Side-chain replacements in a nanobody against an antitoxin

The nanobody covers a patch of the antitoxin where helices meet loops. The helices offer isoleucine, tyrosine and several glutamates, while the loops add methionine, valine, proline, histidine and basic side chains. Every structure and every effect on binding described here is a computational prediction, not an experimental measurement.

Target sequence: MEKLTERIVIDPKVMHGKPVIMGTRVPVEIVLGSLAGGMEVKEVCNEYGLKREDVLAAIDYATKIISNEDVILLNA

Starting nanobody: QVQLVESGGGLVQAGGSLRLSCAVSGRTSILSTVGWFRQAPGKEREFVAGINLRDGSTYVADSAKGRFTISRDNAKNSVYLQMDSLKPEDTALYYCAAIHKHLRGRFDEADLYFYWGQGTQVTVSS

In silico complex, binder last:
């Protein structure tokens, strides 16, 4: 198990090594995708058994990734 | 919360048939695929069949092709596994499982299934 950011870890034995909320099998992408799909923070917590801090940590992880990446503009 | 409840297991003679049901409840809009897995004693969990909830496409493992059919009833939020021409080697605990729509990967890979039922026993006597 390796800690990526606050409350976010990788373990090769959990969800194929996807970043997950520490102590759970909930991938960050599920949390973020659910919010983007219109779920409220409380609904995400209830559905996946998470604390508000876990949801905020998933957002923080994505923010840190975006802050360290070059953005490639896709002509769509 | 999403919940999966299997039913329809039992004891059947070789050559017989069973129909397993998976009742899906809760926020079903977050699911992309429902699949059936089985686990015999001393063996690893094995993919049996899956159905994409959006387009209805299906995939059946080679060991079950021609014998098992997966289907769904959207009105009842249920997925069915029709098992025909059963063999003693089909004896196992059968699990219904579901993939979250935001996960990508192969639908025959158990580790990508986020939701799991408790299982229903199928026993095929010779």
């Amino acid at each position: 198990m390796e800690k990526l950011t606050e409350r976010i870890v990788i373990d090769p034995k959990v969800m194929h090594g996807k970043p997950v909320i520490m102590g759970t099998r909930v991938p960050v992408e599920i949390v973020l995708g659910s919010l983007a799909g219109g779920m409220e923070v409380k609904e995400v917590c209830n559905e996946y058994g998470l604390k508000r801090e876990d949801v905020l940590a998933a957002i923080d992880y994505a923010t840190k990734i975006i802050s360290n990446e070059d953005v490639i503009l896709l002509n769509a | 919360q999403v919940q999966l409840v299997e039913s329809g297991g039992g004891l059947v003679q070789a050559g017989g048939s069973l129909r397993l049901s998976c009742a899906v409840s809760g926020r079903t809009s977050i699911l992309s695929t429902v699949g059936w897995f089985r686990q015999a004693p001393g063996k690893e969990r094995e993919f049996v069949a899956g159905i994409n909830l959006r387009d209805g496409s299906t995939y059946v493992a080679d060991s079950a092709k021609g014998r098992f059919t997966i289907s769904r009833d959207n009105a009842k939020n249920s997925v069915y596994l029709q098992m025909d021409s059963l063999k003693p080697e089909d004896t196992a605990l059968y699990y219904c499982a579901a993939i979250h729509k935001h996960l990508r990967g192969r639908f025959d890979e158990a580790d990508l299934y986020f939701y799991w039922g408790q299982g229903t026993q199928v026993t095929v006597s010779s």

Numbering is sequential along each chain and follows no antibody scheme. Binder positions 27 and 30 lie in CDR1, and 100 to 115 in CDR3. Each round changes the parent sequence, meaning the best design so far.

What does D111S in CDR3 do? The modelled interaction gets weaker. The aspartate forms a salt bridge with target R25 and hydrogen bonds to the backbone of target M15 and H16. Serine is shorter and uncharged, but the variant cannot be placed reliably, so its contacts are unknown.

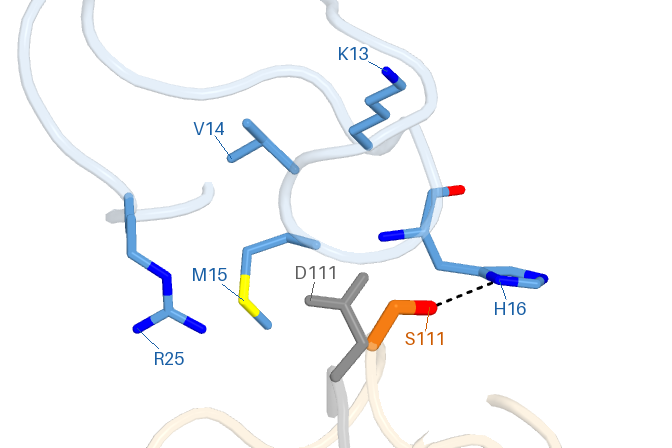
D111S near target M15, H16 and R25, with the old side chain gray, the new one orange and target residues blue. Only one of the repeated predictions is pictured each time, with dashes for its possible hydrogen bonds; the text goes by what most predictions agree on, which may be fewer bonds.

How does the neighbouring L112F fare? It outperforms in silico and becomes the parent sequence. Leucine rests against target H16, whereas phenylalanine also reaches K18. Binder Y113 and F114 gain backbone hydrogen bonds to target R25, and L103 meets target M15, while E109 and D111 give up some contacts. The benefit may therefore involve the whole loop resettling.

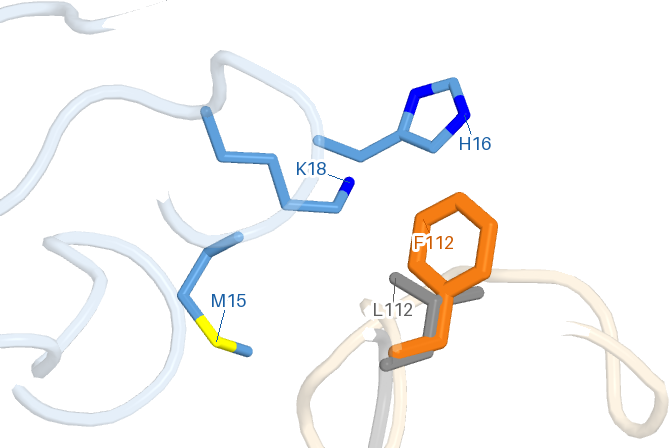
L112F beside target M15, H16 and K18.

Does R104Q in CDR3 make a difference? Predicted binding stays about level, and arginine is retained. Its backbone hydrogen bonds to target K18, while glutamine makes no lasting contact, suggesting that this bond contributes little.

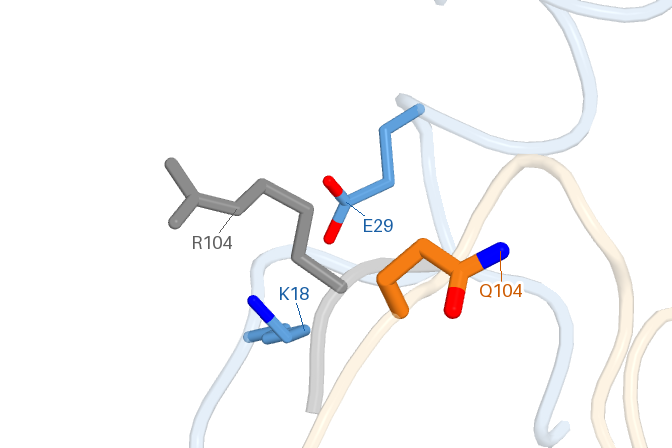
R104Q near target K18 and E29.

What follows from H100R in CDR3? The modelled interaction gets much weaker. Histidine lies against target I30 and Y48 and hydrogen bonds to that tyrosine. The arginine variant yields no dependable arrangement; a long, charged side chain probably suits this largely nonpolar spot poorly.

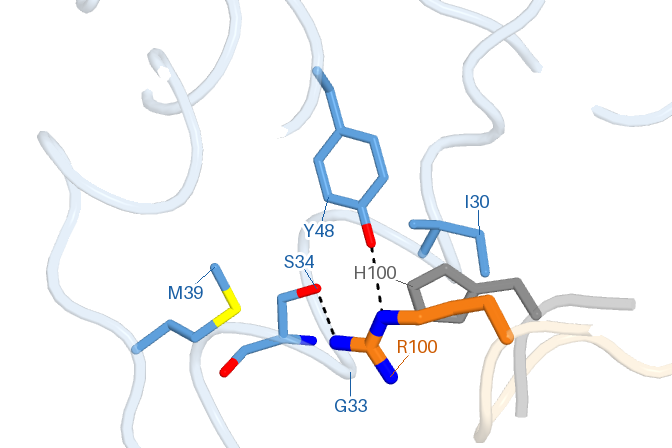
H100R among target I30, G33, S34, M39 and Y48.

How does E109N in CDR3 compare? It roughly ties in silico and is not kept. Glutamate hydrogen bonds to target H16, which asparagine only grazes. Binder D111 gains a hydrogen bond to that histidine, while V2 and Y115 lose theirs to target E47, with little net effect.

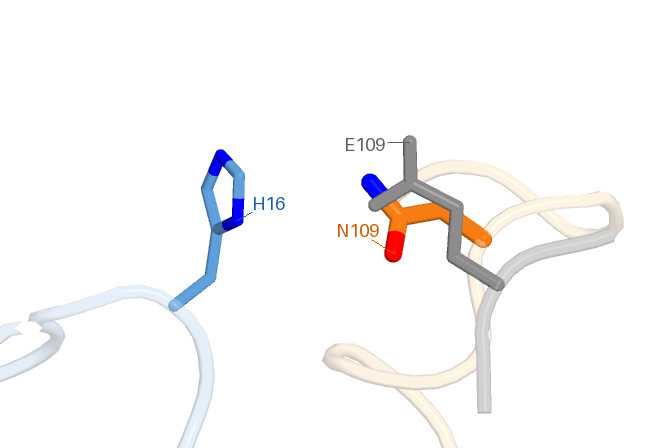
E109N beside target H16.

What happens with L103F in CDR3? The modelled interaction gets much stronger, and the replacement is carried forward. Both side chains touch target M15, K18, P27, E29 and I30, so the larger, flat ring plausibly fills the same site more completely. Elsewhere, binder F114 now reaches target M15, and F112 no longer touches target K18.

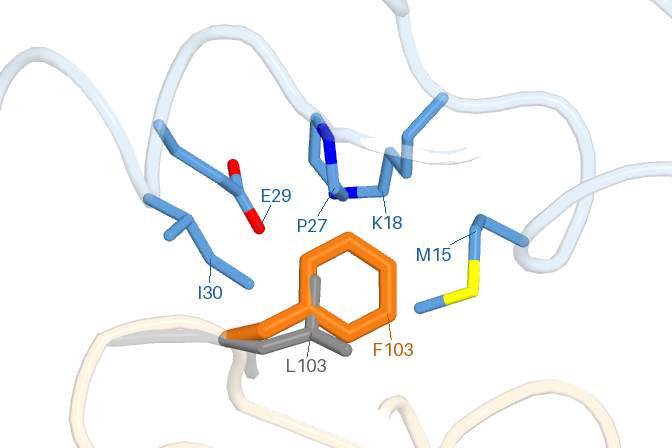
L103F among target M15, K18, P27, E29 and I30.

Does F107P, further along CDR3, change anything? The computed interaction is essentially unchanged, and the parent sequence stands. Neither residue holds a steady contact with the target, which may explain why such different side chains are tolerated.

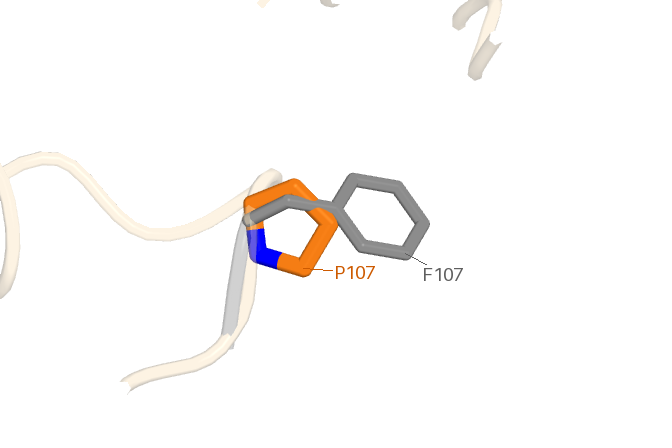
F107P, with no target residue close enough to be drawn.

What is the effect of D111N? It underperforms in silico. In this parent sequence the aspartate simply leans on target H16, as does asparagine, so the contacts do not explain the drop. Losing a negative charge near the target's basic residues is one possible cause.

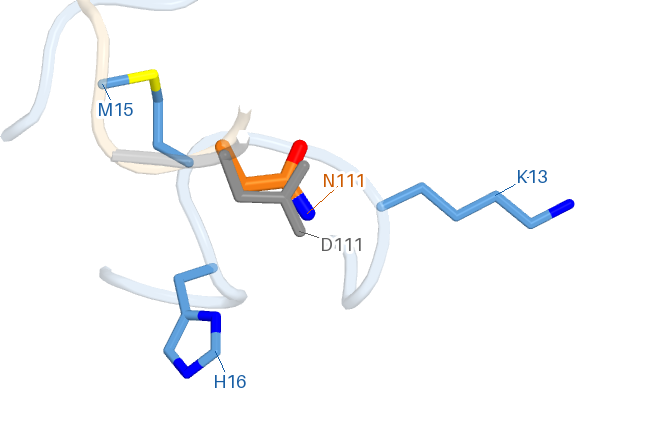
D111N near target K13, M15 and H16.

How does the interface respond to F103Y? The modelled interaction becomes far weaker. Tyrosine keeps the ring's contacts and even adds a hydrogen bond to the backbone of target M15. Its hydroxyl may crowd the site, or cost more to strip of water than the new bond repays.

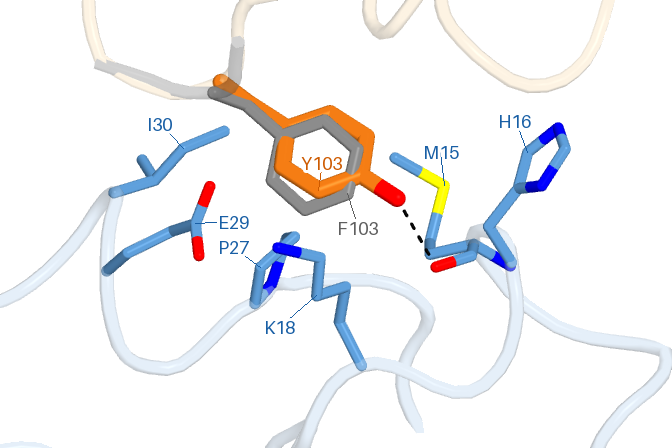
F103Y among target M15, H16, K18, P27, E29 and I30.

What comes of F112S? Predicted binding hardly moves, and phenylalanine stays. Serine exchanges packing against target H16 for a hydrogen bond, while binder F103 and E109 pick up contacts with the same histidine. These may compensate for the missing ring.

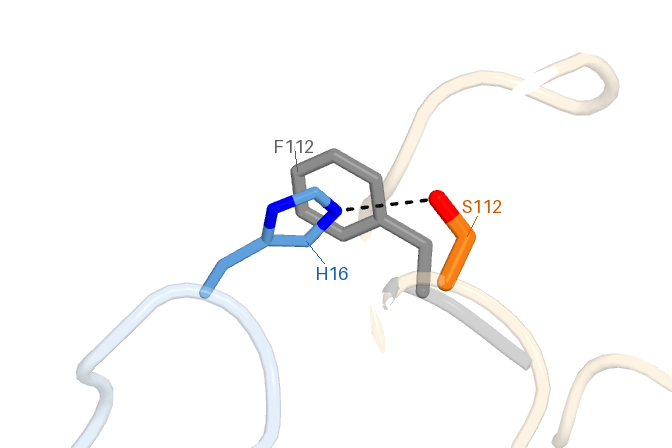
F112S beside target H16.

How does F114I, near the end of CDR3, perform? It underperforms by a wide margin in silico. Phenylalanine spans target M15, V26, P27, I30 and Y48, and its backbone hydrogen bonds to target R25. No trustworthy placement emerges with isoleucine, whose smaller, branched shape probably cannot cover this hydrophobic surface.

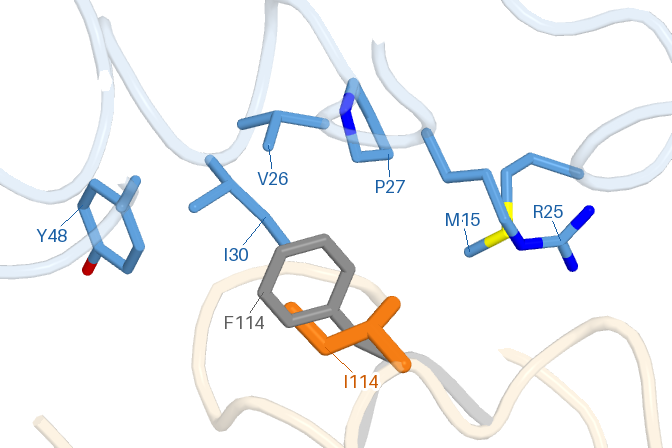
F114I among target M15, R25, V26, P27, I30 and Y48.

And what about F114L? Here too the modelled interaction gets much weaker. Leucine touches target M15 and R25 and keeps the backbone hydrogen bond, but loses target V26, P27, I30 and Y48. Binder Y115 also loses its bond to target E47. Hydrophobic character alone appears insufficient.

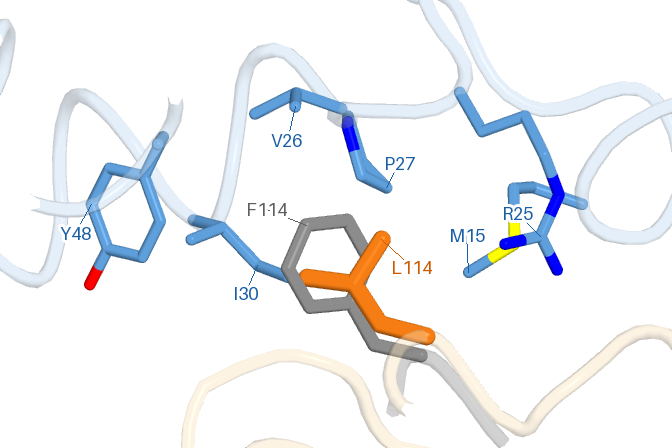
F114L among target M15, R25, V26, P27, I30 and Y48.

What does I30L in the binder's CDR1 do? It outperforms in silico and joins the parent sequence. Both isomers rest against target E47, so the contacts leave the gain unexplained. Leucine branches further from the backbone and may fit there more comfortably.

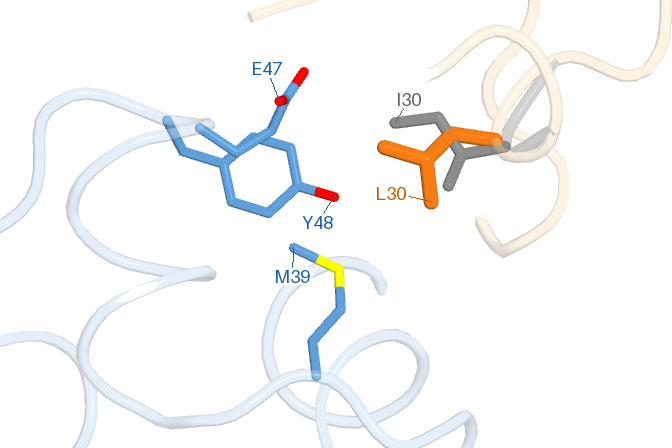
Binder I30L near target M39, E47 and Y48.

Does F112Y shift the balance? The modelled interaction holds about steady, and the replacement is not adopted. Tyrosine preserves the packing against target H16 and adds a hydrogen bond to it, perhaps merely replacing one that water would provide.

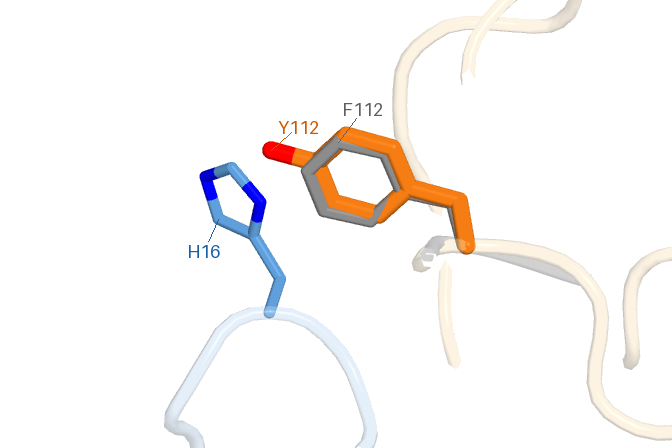
F112Y beside target H16.

How does F114L fare now that the binder carries L30? It again underperforms heavily in silico. This time leucine reaches target V26 and Y48 as well as M15 and R25, but still misses P27 and I30. The repeated result suggests that the breadth of the ring matters.

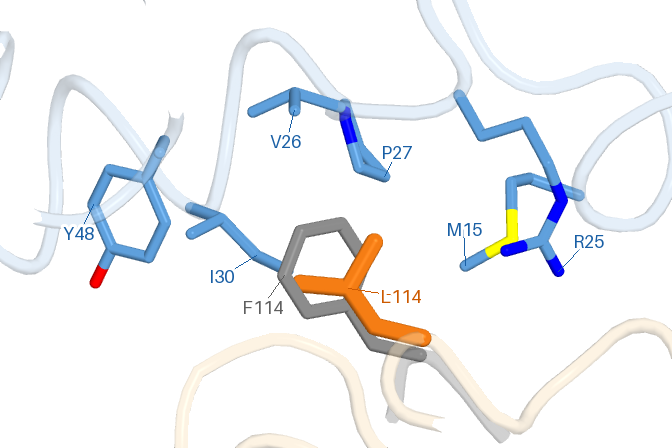
F114L in the L30 binder, among target M15, R25, V26, P27, I30 and Y48.

What does a round with D111E show? The modelled interaction weakens. Glutamate touches target H16 just as aspartate does, so the contacts offer no explanation. Charge is preserved too; taken with serine and asparagine, this suggests that the position favors both a negative charge and a short reach.

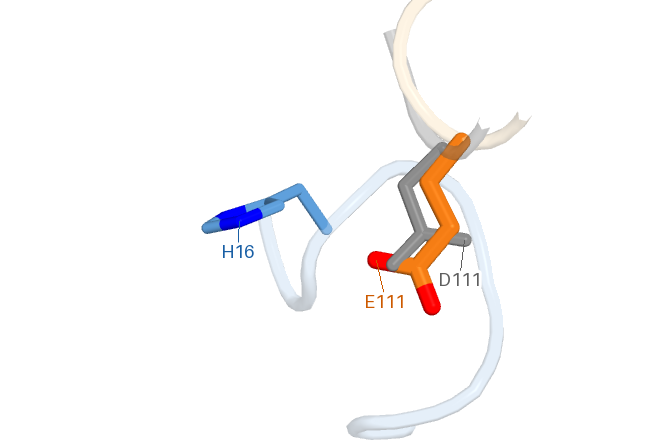
D111E near target K13, M15 and H16.

What happens with L30G in CDR1? The modelled interaction gets much weaker. Leucine's contact with target E47 disappears, as does the hydrogen bond from binder Y115 to that glutamate, although binder R27 now touches it. Glycine removes packing surface and may also loosen the loop.

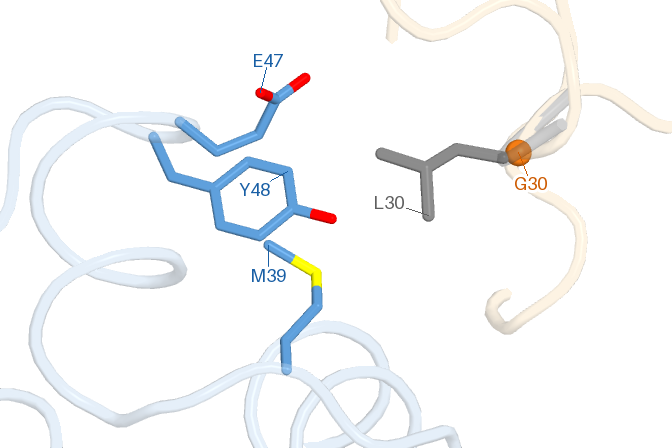
L30G near target M39, E47 and Y48.

The best design overall carries I30L/L103F/L112F. It far outperforms the starting nanobody in silico, and its interface is predicted with confidence.

Final nanobody: QVQLVESGGGLVQAGGSLRLSCAVSGRTSLLSTVGWFRQAPGKEREFVAGINLRDGSTYVADSAKGRFTISRDNAKNSVYLQMDSLKPEDTALYYCAAIHKHFRGRFDEADFYFYWGQGTQVTVSS

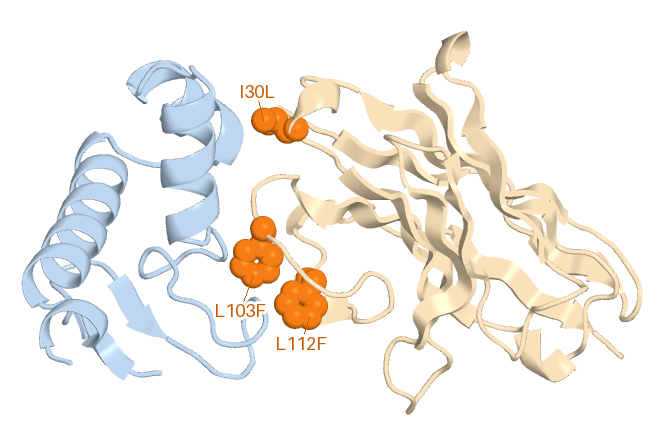
The whole final complex, with the target pale blue, the binder pale orange and the I30L/L103F/L112F side chains as orange spheres.

The predictions favor a binder that lays two phenylalanines, F103 and F114, over target M15, P27 and I30, with H100 alongside hydrogen bonding to target Y48. Around this core, they prefer leucine at binder position 30, against target E47, and aspartate at 111, beside target H16. Binder position 112 is more permissive: phenylalanine improves on leucine, but serine and tyrosine do about as well as phenylalanine. The replacements tried at 104, 107 and 109 matter little.

For predicted binding, the binder changes to avoid are an aliphatic residue at 114, tyrosine or a return to leucine at 103, arginine at 100, glycine at 30, and serine, asparagine or glutamate at 111. On this surface, the models appear to reward a close nonpolar fit more than an extra side-chain hydrogen bond.